Side-chain changes at the interface of a nanobody with RIN2

Target, from human Ras and Rab interactor 2 (RIN2): FQNYLRVAFQEVNSGCTGKTLLVRPYITTEDVCQICAEKFKVGDPEEYSLFLFVDETWQQLAEDTYPQKIKAELHSRPQPHIFHFVYKRIKN

Starting nanobody: QLQLQESGPGLVKPSETLSLTCTVSGGSISSRSYYWGWIRQPPGKGLEWIGHIYHSGSTYYNPSLQNRVTISVDTSKNQFSLKLSSVTAADTAVYYCARHRGYSYGRTPEFDYRGQGTLVTVSS

Predicted starting complex, target first:
């Protein structure tokens, strides 16, 4: 009954790496971003955010969203959904 | 008190582009907690979610409409907009702008504020 969240880290000059985070069920996206900034040792955390990649589409997740709830909802769908949570630069 | 107000032409010819603007007052569109979205209700039918935008410019659209939809934000004017291209009579509906916090992939989100709506008729 442990709660895990797999997050990929995407950076321009390195390959994509991932970590499995032990999280409480109601962790917010804001909290995930704080954990990711520490785990991936980013020096400019304001330039990063958590994104959902699903069906070839990127969406930036607002701070008051709940990745575990999103994951559960995607898993409850009758069609298979391949998705990734990605910590990456907001970049524009 | 937060208010959302739709504006734009109420009549659009088939094959043209429907264009609406939502003006937000009593709060900031640049919130890190909220998405800004468009929904519509065709006559005699239920609500259909069109899509949303985050203040950063990040968008997500209803897959059934995504080829024709553009949502934009202008944070300096505290506004966001909808463009729906290549309209037909099936696009006749009351259009609402809305704010929501939660996220549900592929479903109508739960929104906490909504404009009064504006009827857009697609007709020759």
């Amino acid at each position: 009954f442990q709660n895990y969240l797999r997050v990929a880290f995407q950076e321009v000059n390195s390959g994509c790496t991932g970590k499995t985070l032990l999280v409480r069920p109601y962790i917010t996206t804001e909290d995930v971003c704080q954990i990711c900034a520490e785990k991936f040792k980013v020096g400019d955390p304001e330039e990063y955010s958590l994104f959902l990649f699903v069906d070839e589409t990127w969406q930036q997740l607002a701070e008051d969203t709940y990745p575990q709830k999103i994951k559960a909802e995607l898993h409850s769908r009758p069609q298979p959904h391949i998705f990734h949570f990605v910590y990456k630069r907001i970049k524009n | 008190q937060l208010q959302l107000q739709e504006s734009g032409p109420g009549l659009v010819k088939p094959s043209e582009t429907l264009s609406l603007t939502c003006t937000v007052s009593g709060g900031s569109i640049s919130s890190r907690s909220y998405y800004w979205g468009w929904i519509r209700q065709p006559p005699g039918k239920g609500l259909e979610w069109i899509g949303h935008i985050y203040h950063s410019g990040s968008t997500y659209y209803n897959p059934s409409l995504q080829n024709r939809v553009t949502i934009s934000v202008d944070t300096s004017k505290n506004q966001f907009s909808l463009k729906l291209s290549s309209v037909t009579a099936a696009d006749t509906a009351v259009y609402y702008c809305a704010r929501h916090r939660g996220y549900s992939y592929g479903r109508t989100p739960e929104f906490d504020y909504r404009g009064q709506g504006t009827l857009v008729t697609v007709s020759s």

The site centres on a RIN2 strand bearing Gln59 and Gln60. Beside it lie the target's acidic loop residues Glu63 and Asp64 and its hydrophobic patch of Leu52, Val54, Ile70 and Leu74. The nanobody's CDR1 meets the acidic loop, CDR2 the strand, and CDR3 the patch. Numbering is sequential along each chain and follows no antibody scheme. All structures and effects on binding described here, however credible, are computed and have not been measured.

The first round makes the nanobody changes Gly27→Asp, His55→Lys and Arg101→Lys. Of the old residues only Arg101 engages RIN2, through a salt bridge to its Asp64. The modelled interface improves slightly, and this design becomes the incumbent, the best so far and the basis for subsequent changes. Lys101 loses the bridge, but Lys55 pairs with target Glu63 and binder Arg32 with target Glu30, which may outweigh the loss.

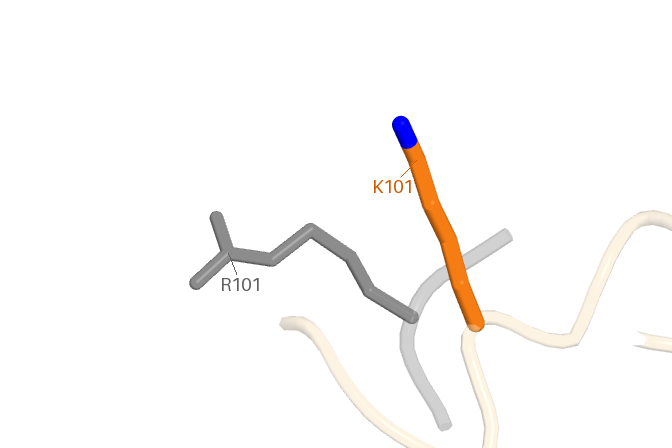
Arg101→Lys, with the old side chain in gray and the new in orange; target residues, blue in close-ups, are too distant to appear. Each close-up shows one of several predicted models, with close polar atoms joined by dashes; the text counts only contacts that most of the models share.

The second round tries Ser58→Asn and Ser104→Val. Ser58 rests against target Gln60, while Ser104 only grazes target Gln59. The pair is predicted to be neutral and is not kept. Asn58 hydrogen-bonds to RIN2's Gln60, Asn92 and Ile90 backbone, but binder Tyr105 loses packing against target Leu74 and Arg77, perhaps cancelling the gain.

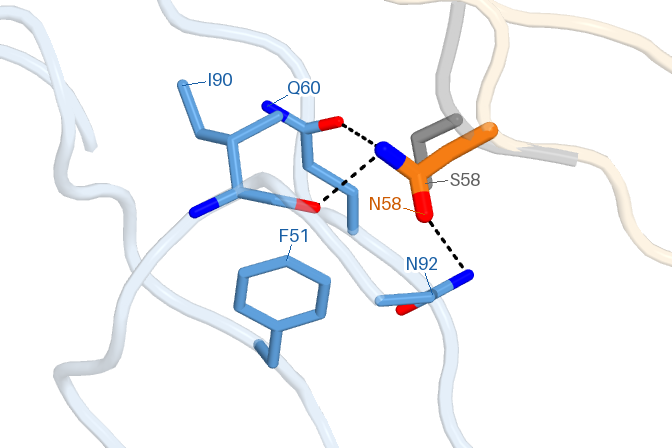
Ser58→Asn with target Phe51, Gln60, Ile90 and Asn92.

Round three combines Lys55→His, Ser58→Asn and Tyr103→Trp. Lys55 and Ser58 meet target Glu63 and Gln60 respectively; Tyr103 touches target Ile70 and hydrogen-bonds to target Gln59 and Glu73. The predicted effect is neutral, so the incumbent stands. The larger ring spreads across RIN2's Leu52, Leu61, Ile70 and Leu74, but the salt bridges from binder positions 32 and 55 disappear, possibly offsetting the extra burial.

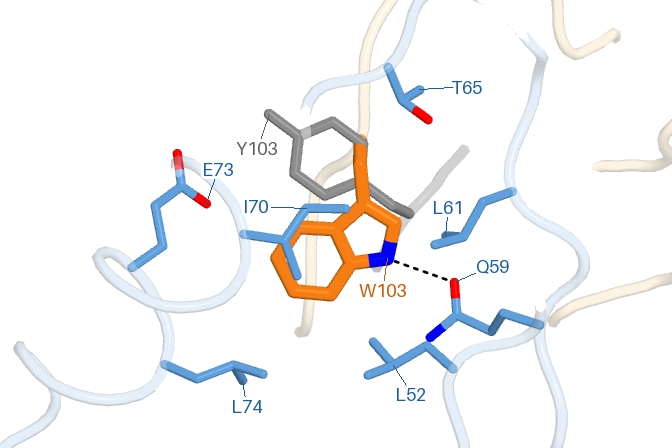
Tyr103→Trp with target Leu52, Leu61, Ile70, Glu73 and Leu74.

Round four adds Ser33→Thr and Ser56→Thr to Ser58→Asn and Ser104→Val. Ser33 hydrogen-bonds to target Asp64 and Ser56 to target Gln60, and the other two serines lie along the same strand. The modelled interface holds level, and nothing is carried forward. Both threonines keep their bonds, Thr56 reaches target Ile90, and Asn58 reaches target Phe51. These added contacts leave the lack of benefit unexplained.

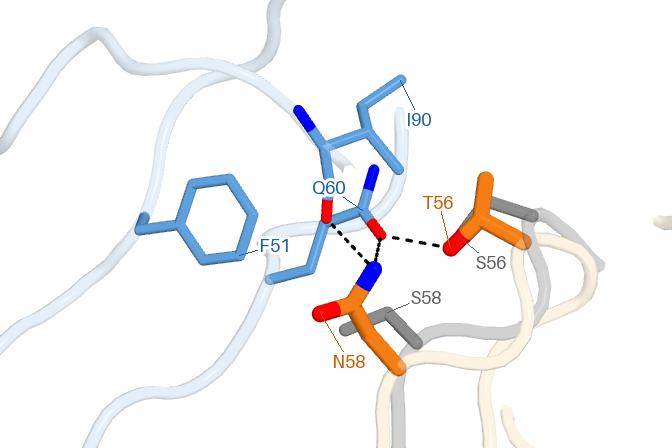
Ser58→Asn and Ser56→Thr with target Phe51, Gln60 and Ile90.

In round five, His52→Arg and Lys55→His replace the CDR2 partners of target Gln59 and Glu63. The modelled interface deteriorates, and both changes are dropped. Arg52 retains a hydrogen bond to target Gln59, whereas His55 makes no lasting contact. Since His55 was tolerated in round three, the bulk or charge of arginine is the likelier cause.

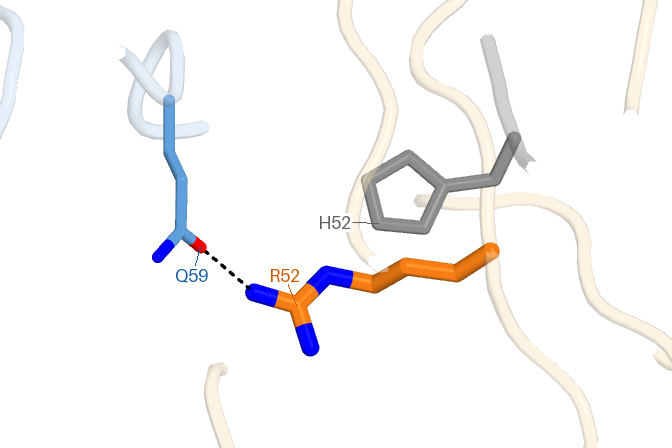
His52→Arg with target Gln59.

Round six brings together Asp27→Gly, Lys55→His, Ser58→Asn, Tyr103→Phe and Ser104→Val. Asp27 has no stable partner, Lys55 pairs with target Glu63, the serines adjoin the target glutamines, and Tyr103 bonds to target Glu73 at the edge of the patch. This set is predicted to be beneficial and becomes the incumbent. Phe103 lies against RIN2's Leu52, Gln59, Ile70 and Leu74. Asn58 bonds to the backbone of target Gln60, the Val104 backbone bonds to target Gln59, and binder Lys101 now bridges to target Asp64. A ring without a hydroxyl plausibly suits the nonpolar patch, although no single change can take the credit.

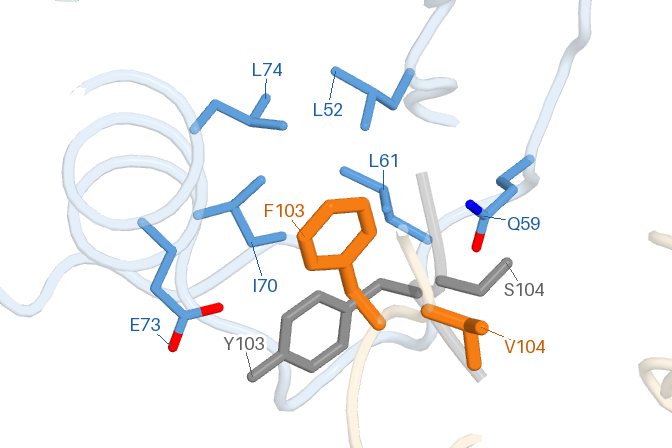
Tyr103→Phe and Ser104→Val with target Leu52, Gln59, Ile70 and Leu74.

Round seven pairs Ser33→Thr, at the hydrogen bond to target Asp64, with Gln66→Lys, at a framework position lacking steady contact. The prediction is neutral, leaving the incumbent in place. Thr33 trades the bond for packing and Lys66 merely brushes target Thr57, so little seems to be gained.

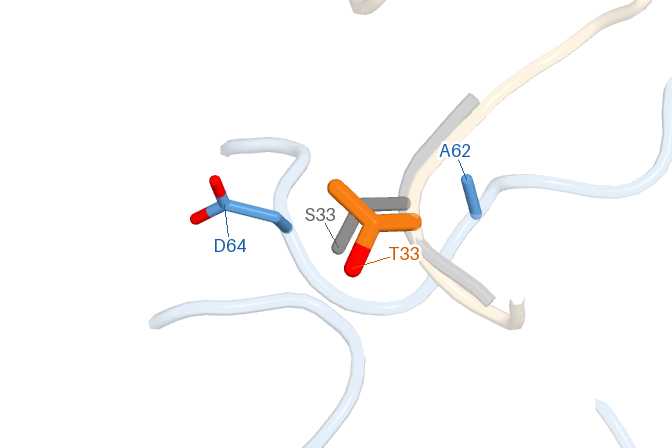
Ser33→Thr with target Ala62 and Asp64.

The eighth round makes Asn58→Ser, Phe103→Tyr and Thr108→Val. Asn58 holds the backbone of target Gln60, Phe103 occupies the patch, and Thr108 has no regular partner. Together the changes are predicted to be deleterious and are discarded. Ser58 lacks the backbone bond, Tyr103 no longer reaches target Leu74, and Val108 remains unengaged. The losses at 58 and 103 are the probable cause.

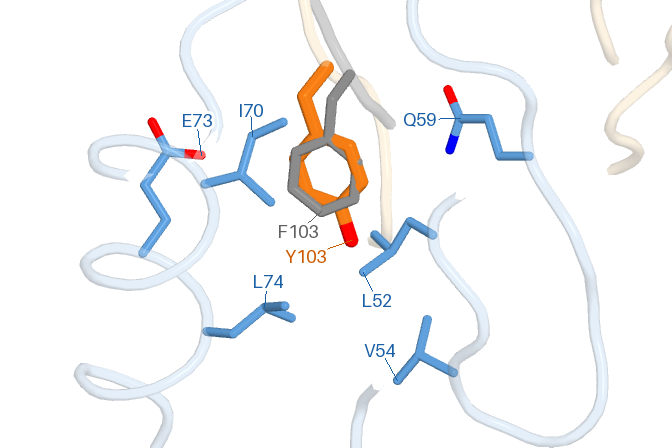
Phe103→Tyr with target Leu52, Val54, Gln59, Ile70 and Leu74.

Round nine tests Ser33→Thr, Ser56→Thr and Thr108→Ile. The serines bond to target Asp64 and Gln60 respectively, while Thr108 stays clear of RIN2. The modelled interface is about as good as before, and the incumbent remains. Thr56 adds packing against target Ile90 and Ile108 adds no contact. Thr33 loses its hydrogen bond and binder Arg32 its bridge to target Glu63, so losses in CDR1 may mask a gain in CDR2.

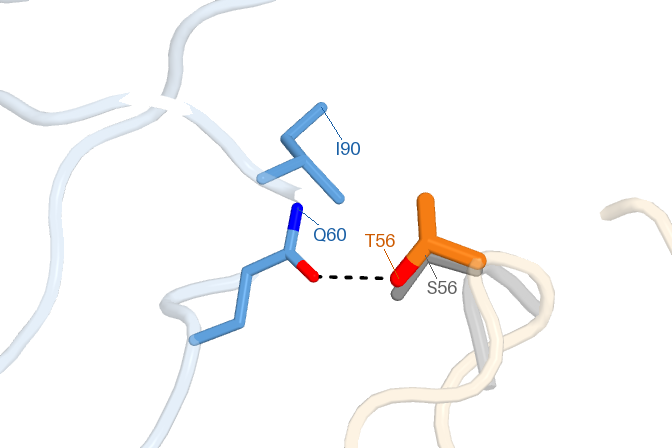
Ser56→Thr with target Gln60 and Ile90.

In round ten, Gln66→Lys and Asn67→Asp alter framework residues outside the interface, and Phe103→Trp enlarges the ring on the patch. Predicted to be neutral, the combination is set aside. Neither framework residue finds a partner, while Trp103 covers RIN2's Leu52, Ile70, Glu73 and Leu74. The patch apparently accepts a larger aromatic without rewarding it.

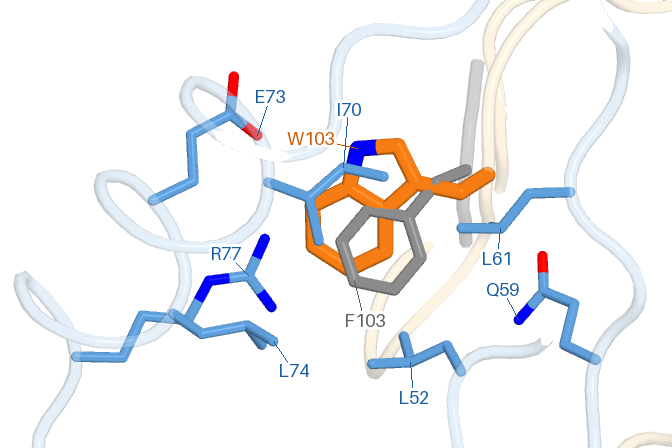
Phe103→Trp with target Leu52, Ile70, Glu73 and Leu74.

Round eleven applies Asn58→Ser, Phe103→Tyr and Val104→Leu to the residues holding RIN2's Gln60, patch and Gln59 respectively. The modelled interface deteriorates, so the incumbent is retained. Ser58 keeps the backbone bond this time, but Tyr103 again misses target Leu74 and Leu104 releases target Gln59, which suggests that the cost lies in CDR3.

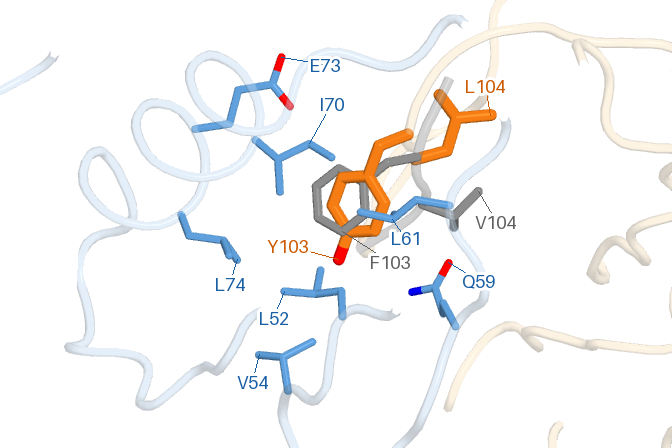
Phe103→Tyr and Val104→Leu with target Leu52, Gln59, Ile70 and Leu74.

Round twelve makes Ser56→Thr and Asn67→Asp. Ser56 bonds to target Gln60, and Asn67 has no lasting contact. The pair is predicted to be beneficial and joins the incumbent. Thr56 preserves the bond and packs against target Gln60 and Ile90, presumably through its added methyl group. Asp67 stays uninvolved, making threonine the likelier contributor.

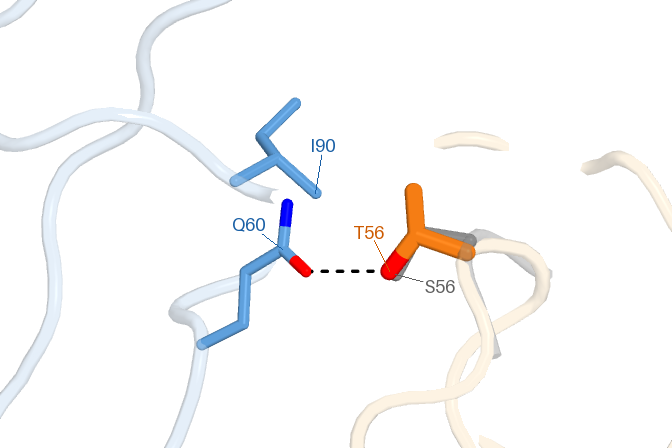
Ser56→Thr beside target Gln60 and Ile90.

Round thirteen tries Gln66→Lys and Phe103→Tyr. Gln66 is unengaged, and Phe103 now touches target Leu52, Gln59 and Ile70. A slight deterioration of the modelled interface follows, and neither change is kept. Lys66 finds no partner, while Tyr103 bonds to target Glu73 but gives up packing against target Gln59. The new bond may not repay the cost of removing water from the hydroxyl.

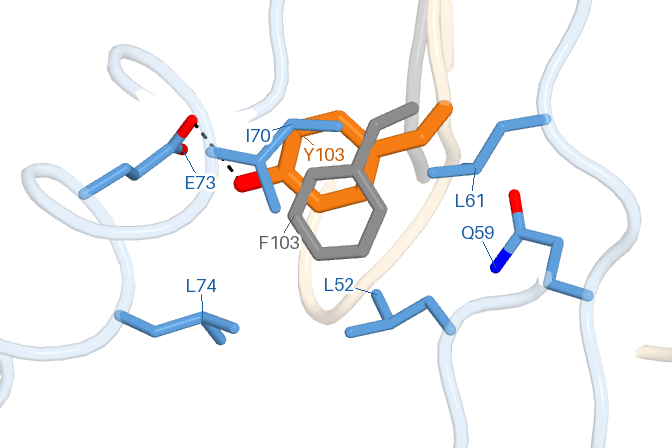
Phe103→Tyr with target Leu52, Gln59, Ile70 and Glu73.

In round fourteen, Thr56→Ser alters the residue lying against target Gln60 and Ile90, and Gln66→Arg alters one outside the interface. The changes are predicted to be deleterious and are not adopted. Ser56 keeps the hydrogen bond but loses the packing, and Arg66 makes no steady contact. This again points to the threonine methyl, though an effect of arginine cannot be excluded.

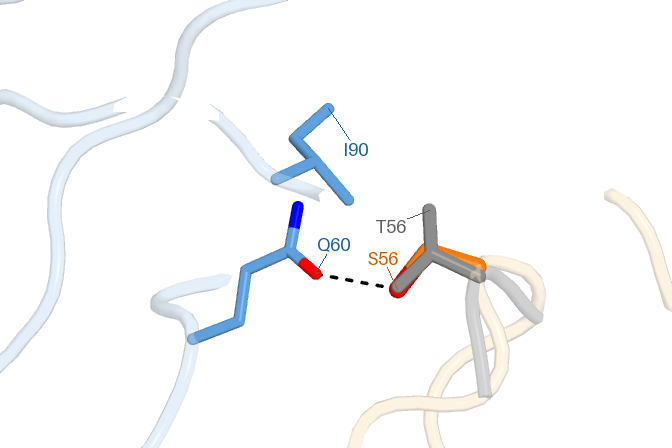
Thr56→Ser with target Gln60 and Ile90.

The best design overall is that of round twelve, which differs from the start by Ser56→Thr, Ser58→Asn, Asn67→Asp, Arg101→Lys, Tyr103→Phe and Ser104→Val. Its predicted improvement over the starting nanobody is large, although confidence in the modelled interface is only moderate.

Final nanobody: QLQLQESGPGLVKPSETLSLTCTVSGGSISSRSYYWGWIRQPPGKGLEWIGHIYHTGNTYYNPSLQDRVTISVDTSKNQFSLKLSSVTAADTAVYYCARHKGFVYGRTPEFDYRGQGTLVTVSS

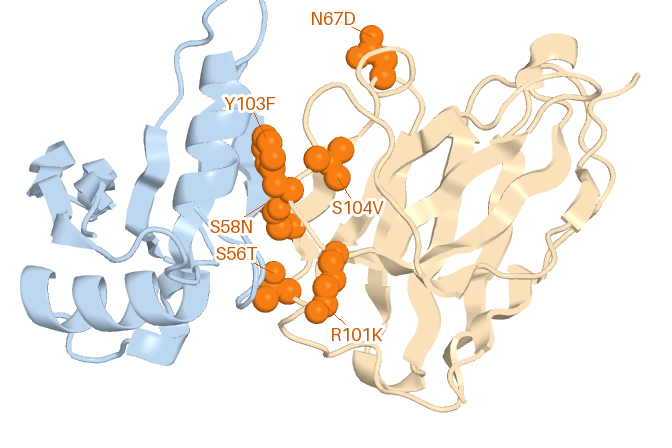
The final complex, with RIN2 in pale blue, the nanobody in pale orange, and side chains that differ from the start as orange spheres.

Against RIN2, the predictions favor a binder that combines hydrogen bonds with close packing along the strand: threonine at 56, asparagine at 58 and valine at 104, supported by the unchanged Tyr35, Tyr54 and Tyr60. They favor phenylalanine at 103, with tryptophan tolerated, sharing the hydrophobic patch with binder Tyr105, while the basic residues at 32 and 101 complement the acidic loop. They disfavor combinations that restore tyrosine at 103 or serine at 56 or 58, or that introduce leucine at 104 or arginine at 52, and they show no benefit from the changes tried at 33, 66 or 108. Because every round alters several residues, each preference remains an inference from combinations.